Mutating a minibinder against nucleoside-diphosphate kinase

The target is nucleoside-diphosphate kinase from Nitrobacteraceae.

Target sequence: MISHLDPRLPPIAVKASEIDLLWNVAEHGSCVEPRASAFLKNEIGRAEILLEPRVLRGLVMMNCRVSFRDVGSSEEMTVELVFPEAANEAAGRISVLSPLGASLLGMSVGQAIQFADERGVRRTIVVTAAIPLSRS

Starting minibinder sequence: SNFFTDEQYEEYKRFARENGLEEVLELIEEAERADEEAAAAAGEPGGEAEERRARRLYYVVKSALRKAGIRLENQ

In silico complex, binder last:
């Protein structure tokens, strides 16, 4: 998990309409996932806040299919970013309240982030696609 | 609870006025009112909604000020 106030984090954007839900997730997860909770609050606090309620392709939002490449291994993976109650590793749905999920939130295609995974191993990933799952 | 201090609200409003940032000034003023309303509603029915609105506006204002070139502290 990247430590609090790391100035090397990429600029990110978060929809204003998602702030309340994301904050609630971090609050309710603070006992079980204290590091991910703190990191998520930090990401909300530093994000560019997008006021218009529009779907943005290339921006990682909640309920978005995200493709990314691990820089070290060159391996590409695709996941769906979801709220914790919808998480299902076998189905490729990862919680925003996880090291990877919190790191992906708000990134745009082409951006890179370095983070520490659940095992403490530092990884660098680059977002290669972000597609909203239209369910309206 | 106050998200920005009173000094910060006055500083940011002054900055926005001096730089002709009318939309930013309106956001700061709205955030200040929401912060005051949340403090007044603490412990009452609907107080959680006021707190959520104040928090949302706080992050919106932080974002707008950062885009305008102000360096911000604390979350």
């Amino acid at each position: 998990m990247i430590s609090h106030l790391d100035p090397r984090l990429p600029p990110i954007a978060v929809k204003a309409s998602e702030i309340d839900l994301l904050w609630n997730v971090a609050e309710h997860g603070s006992c079980v996932e204290p590091r991910a909770s703190a990191f998520l609050k930090n990401e909300i606090g530093r994000a560019e806040i997008l006021l218009e309620p529009r779907v943005l392709r290339g921006l990682v939002m909640m309920n978005c299919r995200v493709s990314f490449r691990d820089v070290g291994s060159s391996e590409e993976m695709t996941v769906e970013l979801v709220f914790p109650e919808a998480a299902n590793e076998a189905a490729g749905r990862i919680s925003v309240l996880s090291p990877l999920g919190a790191s992906l939130l708000g990134m745009s295609v082409g951006q890179a982030i370095q983070f520490a995974d659940e095992r403490g191993v530092r990884r660098t990933i680059v977002v290669t696609a972000a597609i909203p799952l239209s369910r309206s | 609870s106050n998200f920005f201090t009173d000094e910060q609200y006055e500083e940011y409003k002054r900055f926005a006025r001096e730089n002709g940032l009318e939309e930013v000034l309106e956001l700061i003023e709205e955030a200040e009112r929401a912060d005051e309303e949340a403090a007044a509603a603490a412990g009452e029915p609907g107080g959680e909604a006021e707190e959520r609105r104040a928090r949302r506006l706080y992050y919106v204002v932080k974002s707008a000020l950062r885009k305008a070139g102000i360096r911000l502290e604390n979350q």

All structures and outcomes here are computed predictions, not measurements, and real binding may differ.

The first candidate makes Arg55Phe + Val60Phe + Lys62Leu in the binder's third helix. Arg55 lies against the target's Trp23, Val60 against its Leu51, and Lys62 hydrogen-bonds to its Gly45 backbone. Predicted affinity decreases sharply, and the starting design stays. The variant cannot be placed reliably on the target. Crowding or a lost hydrogen bond could be responsible, but no single mutation can be blamed.

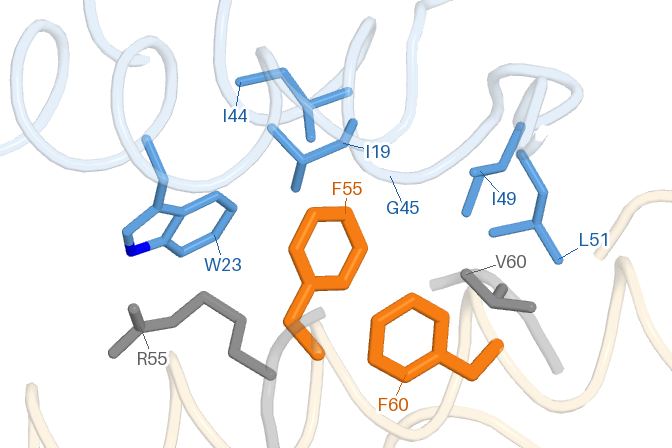
Arg55Phe and Val60Phe near target Trp23 and Leu51, with old side chains gray, new ones orange and target residues blue. Dashes in these pictures mark polar contacts in a single prediction; only those that persist from model to model count as bonds in the text.

Next comes Arg56Gln + Arg66Phe + Gln75Leu. On the third helix, Arg56 forms a salt bridge with target Asp20, and Arg66 hydrogen-bonds to the backbone of target Gly45 and Arg46. The binder's terminal Gln75 only grazes that glycine. This is a much poorer predicted binder, with no dependable placement, and is dropped. Losing both arginines' polar contacts is a plausible cause.

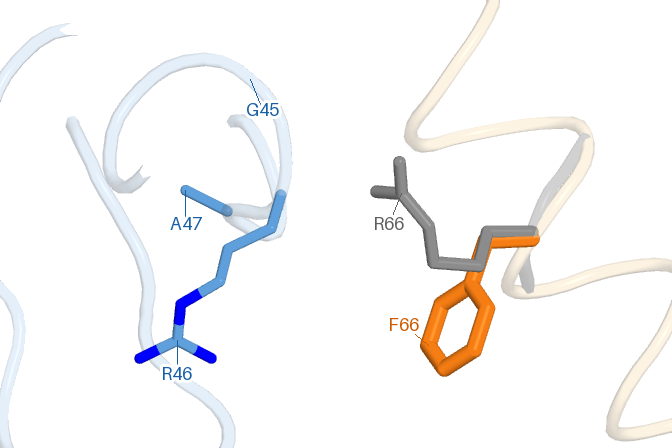
Arg66Phe, overlaid on the earlier design's pose, beside target Gly45, Arg46 and Ala47.

Ser63Ala changes a third-helix serine that sits against Glu48 and Ile49 on a target strand and hydrogen-bonds to the Ile49 backbone. The result is a large decrease in predicted affinity, so serine stays. No clear binding arrangement emerges. Alanine differs from serine only in lacking the hydroxyl, which suggests that this hydrogen bond helps anchor the helix.

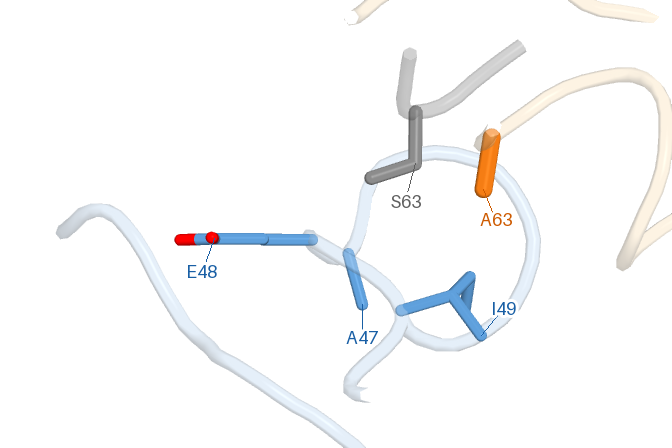
Ser63Ala beside target Ala47, Glu48 and Ile49.

Arg55Ala + Arg56His + Arg66Phe replaces the binder arginines that meet the target's Trp23, Asp20 and Gly45–Arg46 backbone, respectively. The candidate is a far poorer predicted binder and is set aside. Its position on the target is uncertain. Arginine offers a long stem for packing and a charged tip for hydrogen bonding, and these replacements probably cannot do the same work.

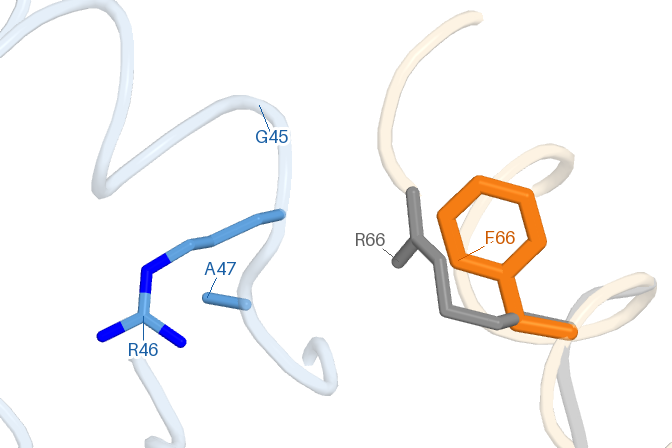
Arg66Phe near target Gly45 and Arg46, superimposed on the earlier design's pose.

In Arg52Phe + Arg56Tyr + Gln75Glu, both original arginines face target Asp20, Arg52 resting against it and Arg56 pairing with its charge. Gln75 brushes target Gly45. Predicted affinity decreases steeply, and the starting design remains. No trustworthy complex is modelled, but removing two positive charges beside an aspartate may be costly.

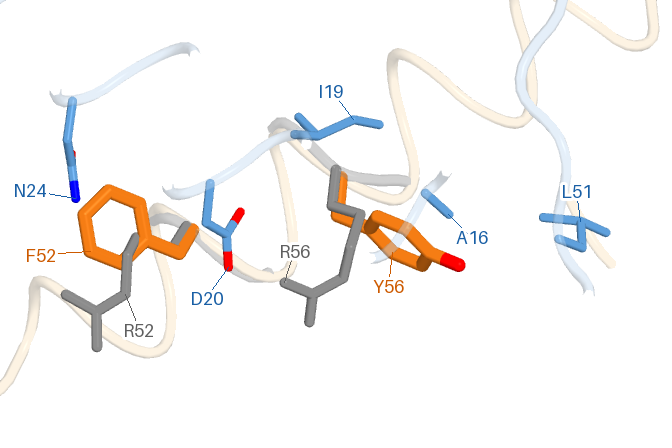
Arg52Phe and Arg56Tyr, overlaid on the earlier design's pose, near target Ile19, Asp20 and Asn24.

Ser63Asp puts an acid in place of the serine that bonds to the target's Ile49 backbone. It gives a much poorer predicted binder and is discarded. The variant finds no settled position. Aspartate is larger and normally cannot donate a side-chain hydrogen bond, and its charge may also repel target Glu48.

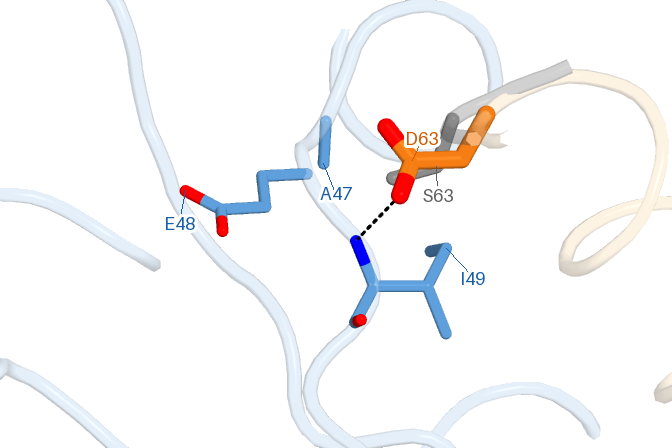
Ser63Asp next to target Ala47, Glu48 and Ile49.

Glu32Gln + Val60Ile pairs a second-helix residue that has no lasting target contact with the valine touching target Leu51. Predicted affinity increases, and both mutations enter the best design so far. Ile60 reaches target Ile49 as well as Leu51, while Gln32 remains out of steady contact. Isoleucine's extra carbon probably fills this hydrophobic patch better, although the mutations are not tested separately.

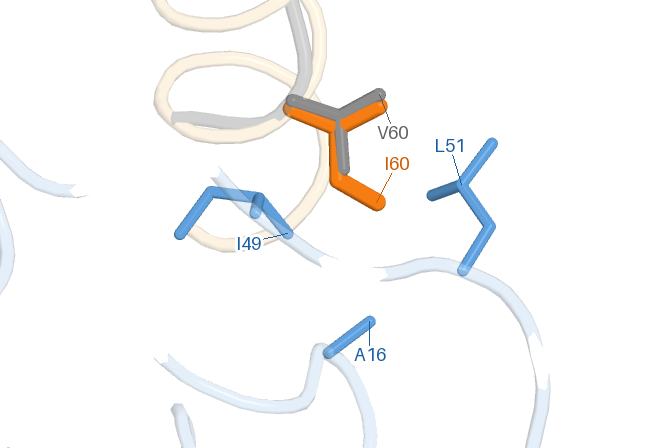
Val60Ile among target Ala16, Ile49 and Leu51.

Built on that design, Arg56Tyr + Tyr59Gly + Ser63Lys changes the partner of target Asp20, the serine at the target strand, and Tyr59, which nestles among target Ile19, Trp23, Ile44 and Gly45. Predicted affinity decreases greatly, so none is kept. The new contacts cannot be read reliably. Glycine removes a broad packing surface and tends to weaken helices, but the other substitutions could matter as much.

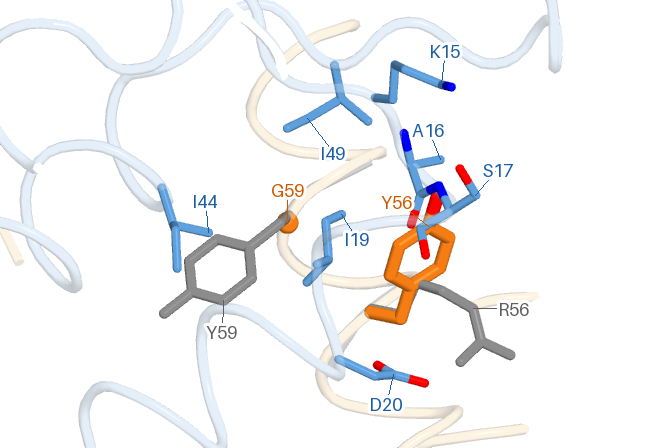
Arg56Tyr and Tyr59Gly, superimposed on the earlier design's pose, near target Ile19, Asp20 and Ile44.

Tyr59Asp + Ile60Tyr + Arg66Gln alters the ring beside target Ile19 and Trp23, the isoleucine against target Ile49 and Leu51, and the arginine bonded to target Gly45. A far poorer predicted binder results and is dropped. It lacks a convincing placement. One likely difficulty is putting a charged aspartate into a largely hydrophobic site, where shedding water is expensive.

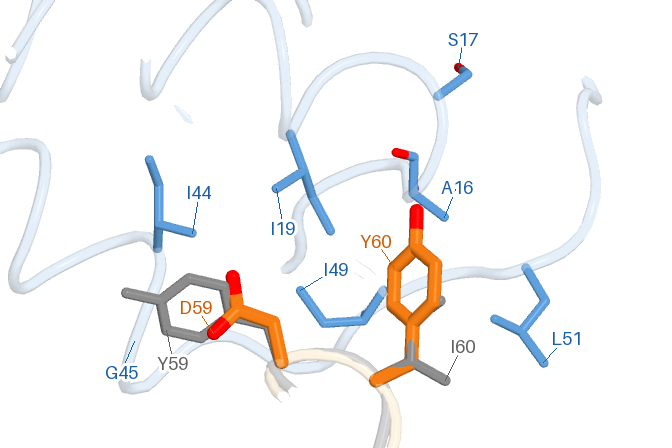
Tyr59Asp and Ile60Tyr, overlaid on the earlier design's pose, near target Ile19, Ile44, Ile49 and Leu51.

Ile60Leu exchanges the residue touching target Ile49 and Leu51 for its isomer. The decrease in predicted affinity is large, and isoleucine stays. Leu60 still meets target Ile49 but loses Leu51. Valine and isoleucine both branch at the first side-chain carbon, whereas leucine branches farther out, so shape seems to matter here beyond hydrophobicity alone.

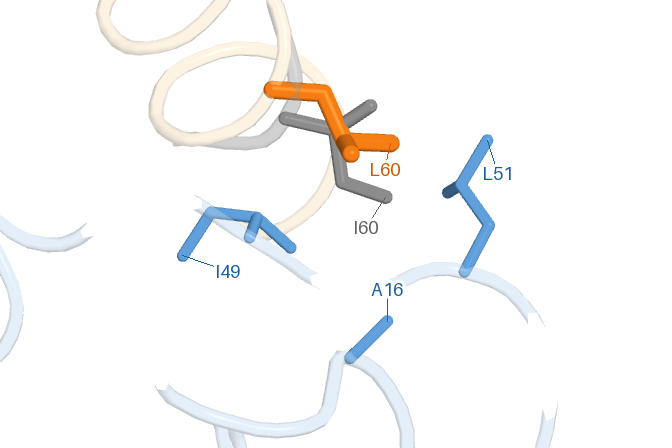
Ile60Leu with target Ala16, Ile49 and Leu51.

Lys62Tyr + Arg66Tyr + Lys67Tyr changes the later turns of the third helix. Lys62 now only skims target Gly45, Arg66 hydrogen-bonds to that residue's backbone, and Lys67 forms a salt bridge with target Glu48. This candidate is a much poorer predicted binder and is not kept. Its docking is unresolved, possibly because bulky neutral rings cannot stand in for flexible, positively charged side chains.

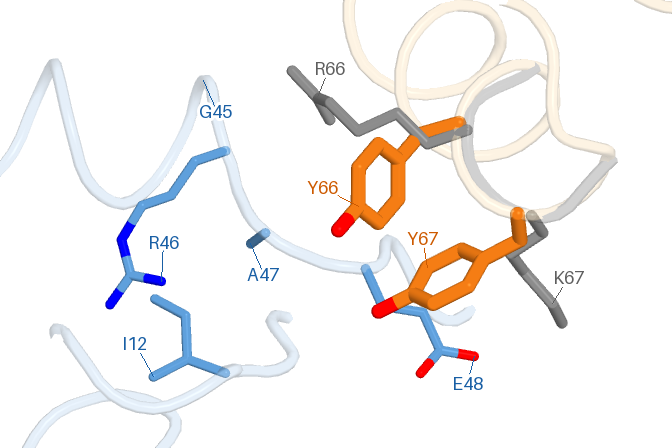
Arg66Tyr and Lys67Tyr, placed on the earlier design's pose, beside target Gly45, Arg46 and Glu48.

Arg33Glu + Tyr58Phe involves residues on the second and third helices, neither in steady contact with the target. Predicted affinity is essentially unchanged, and the best design so far is retained. The new side chains make no lasting contact either, which may be why even a charge reversal is tolerated.

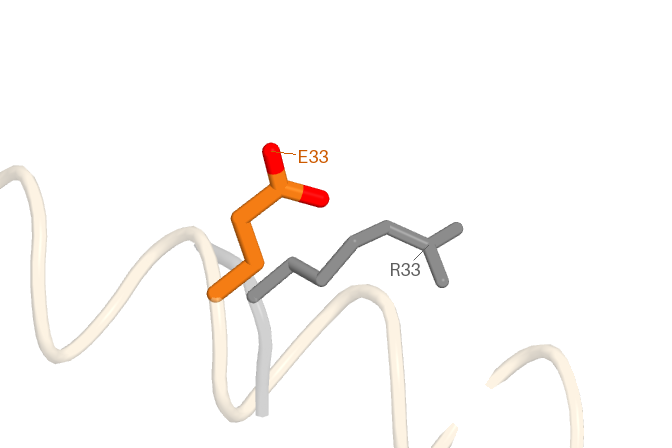
Arg33Glu, with no target residue close enough to draw.

Tyr59Phe removes the hydroxyl from the ring lying among target Ile19, Trp23, Ile44 and Gly45. The candidate is a better predicted binder and becomes the best design so far. Phe59 keeps the same neighbours, so the contacts alone do not explain the gain. A reasonable inference is that this mostly nonpolar site prefers a ring with no polar group to satisfy.

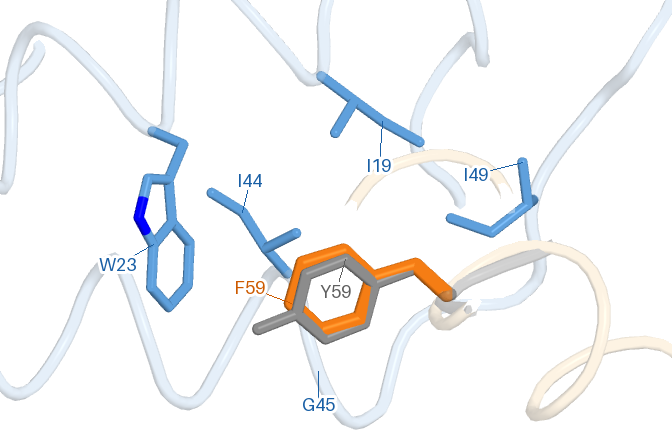
Tyr59Phe among target Ile19, Trp23, Ile44 and Gly45.

Ser63Glu + Arg66His + Lys67Arg changes the serine bonded to target Ile49, the arginine bonded to target Gly45 and Arg46, and the lysine paired with target Glu48. Predicted affinity decreases sharply, and the mutations are dropped. No reliable complex appears. Lys67Arg preserves charge, so the other two are likelier causes, especially given the earlier single mutations of binder Ser63.

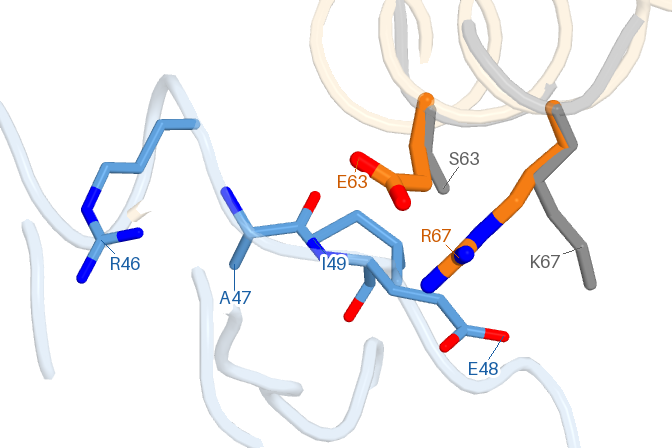
Ser63Glu and Lys67Arg, overlaid on the earlier design's pose, near target Glu48 and Ile49.

Asn2Met + Leu27Tyr + Arg52Ala spans the binder's opening loop and its second and third helices. Asn2 and Leu27 have no steady target contact, and Arg52 by now only grazes target Asp20. Predicted affinity increases, and all three are carried forward. Tyr27 now rests against target Leu51, Met2 makes no lasting contact, and Ala52 remains marginal beside target Asp20. Binder Ile60 loses its contact with target Ile49. The tyrosine may help by extending the interface to the second helix, but its contribution is not isolated.

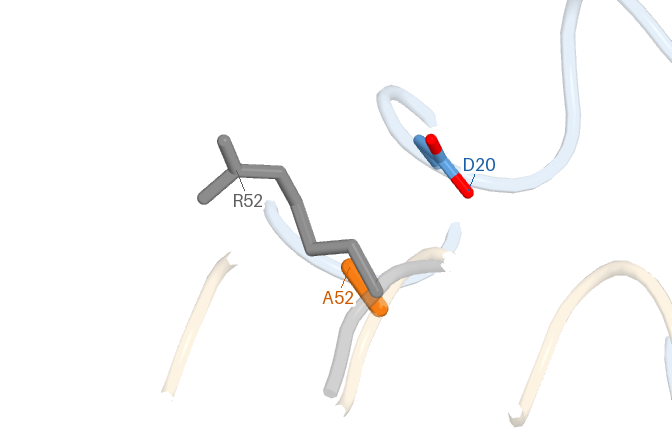
Arg52Ala beside target Asp20.

Ala52Arg + Ile60Val restores two starting residues, where alanine skims target Asp20 and isoleucine touches target Leu51. This is a poorer predicted binder, so neither reversal is kept. The restored residues have the same partners, leaving the loss unexplained by contacts. It agrees with the earlier hint that isoleucine fits better than valine, though binder position 52 may contribute.

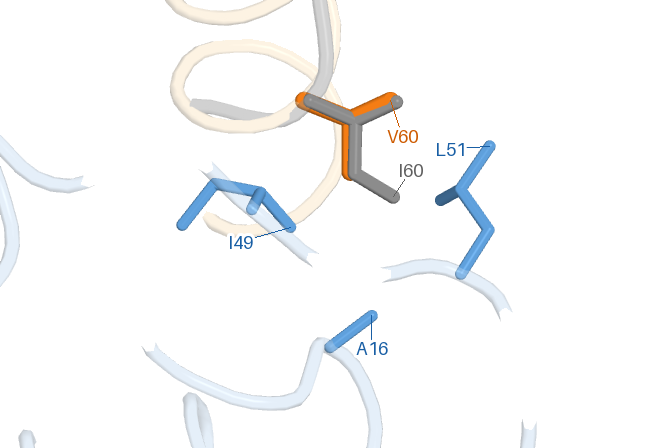
Ile60Val near target Ala16, Ile49 and Leu51.

Ile60Val + Arg66Asp changes the isoleucine against target Leu51 and the arginine that bonds to target Gly45 and lies along target Arg46. Predicted affinity decreases greatly, and the candidate is set aside. Val60 still touches target Leu51, but Asp66 makes no steady contact. The short, acidic side chain probably accounts for much of the loss, since it cannot replace arginine as a hydrogen-bond donor, although valine may add to it.

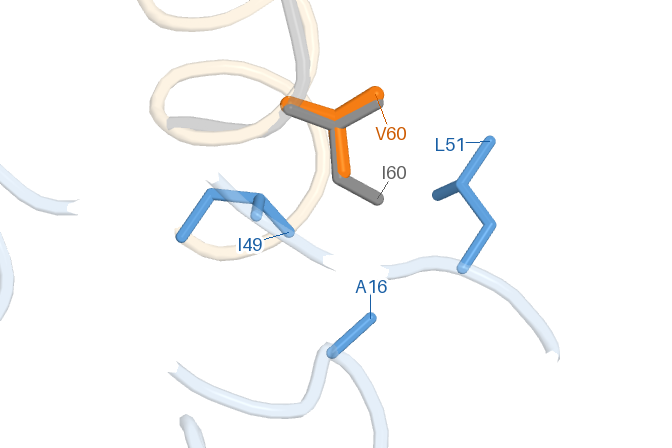
Ile60Val with target Ala16, Ile49 and Leu51 around it.

The best design overall carries Asn2Met + Leu27Tyr + Glu32Gln + Arg52Ala + Tyr59Phe + Val60Ile. It is a far better predicted binder than the starting design, and its interface is modelled with confidence.

Final sequence: SMFFTDEQYEEYKRFARENGLEEVLEYIEEAQRADEEAAAAAGEPGGEAEEARARRLYFIVKSALRKAGIRLENQ

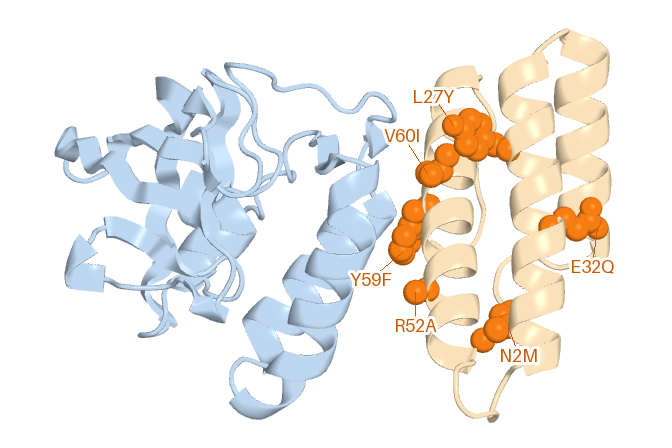
The whole final complex, with the target pale blue, the binder pale orange and side chains that differ from the start as orange spheres.

Against this target, the predictions favor a helix that presents a closely fitted hydrophobic centre with polar contacts on either side. At binder position 59 they favor phenylalanine, facing target Ile19, Trp23, Ile44 and Gly45. At position 60 they favor a side chain branched near the backbone, apparently isoleucine above valine, against target Leu51. A tyrosine at binder position 27 may add packing on that same leucine.

Around this centre, the favored design keeps the small hydroxyl of Ser63 for the target's Ile49 backbone, Arg56 and Lys67 for salt bridges with target Asp20 and Glu48, Lys62 and Arg66 for the target's Gly45 backbone, and Arg55 against target Trp23. Of these binder residues, only Ser63 is tested alone, so the case for the others rests on their contacts and on combined mutations. Binder position 52 does not appear to need its charge.

The predictions most directly disfavor alanine or aspartate at binder position 63 and leucine at 60. With less certainty about individual causes, they also disfavor removing the ring at 59, putting an aromatic ring at 60, and trading the long basic side chains that reach the target for aromatic, short or acidic ones.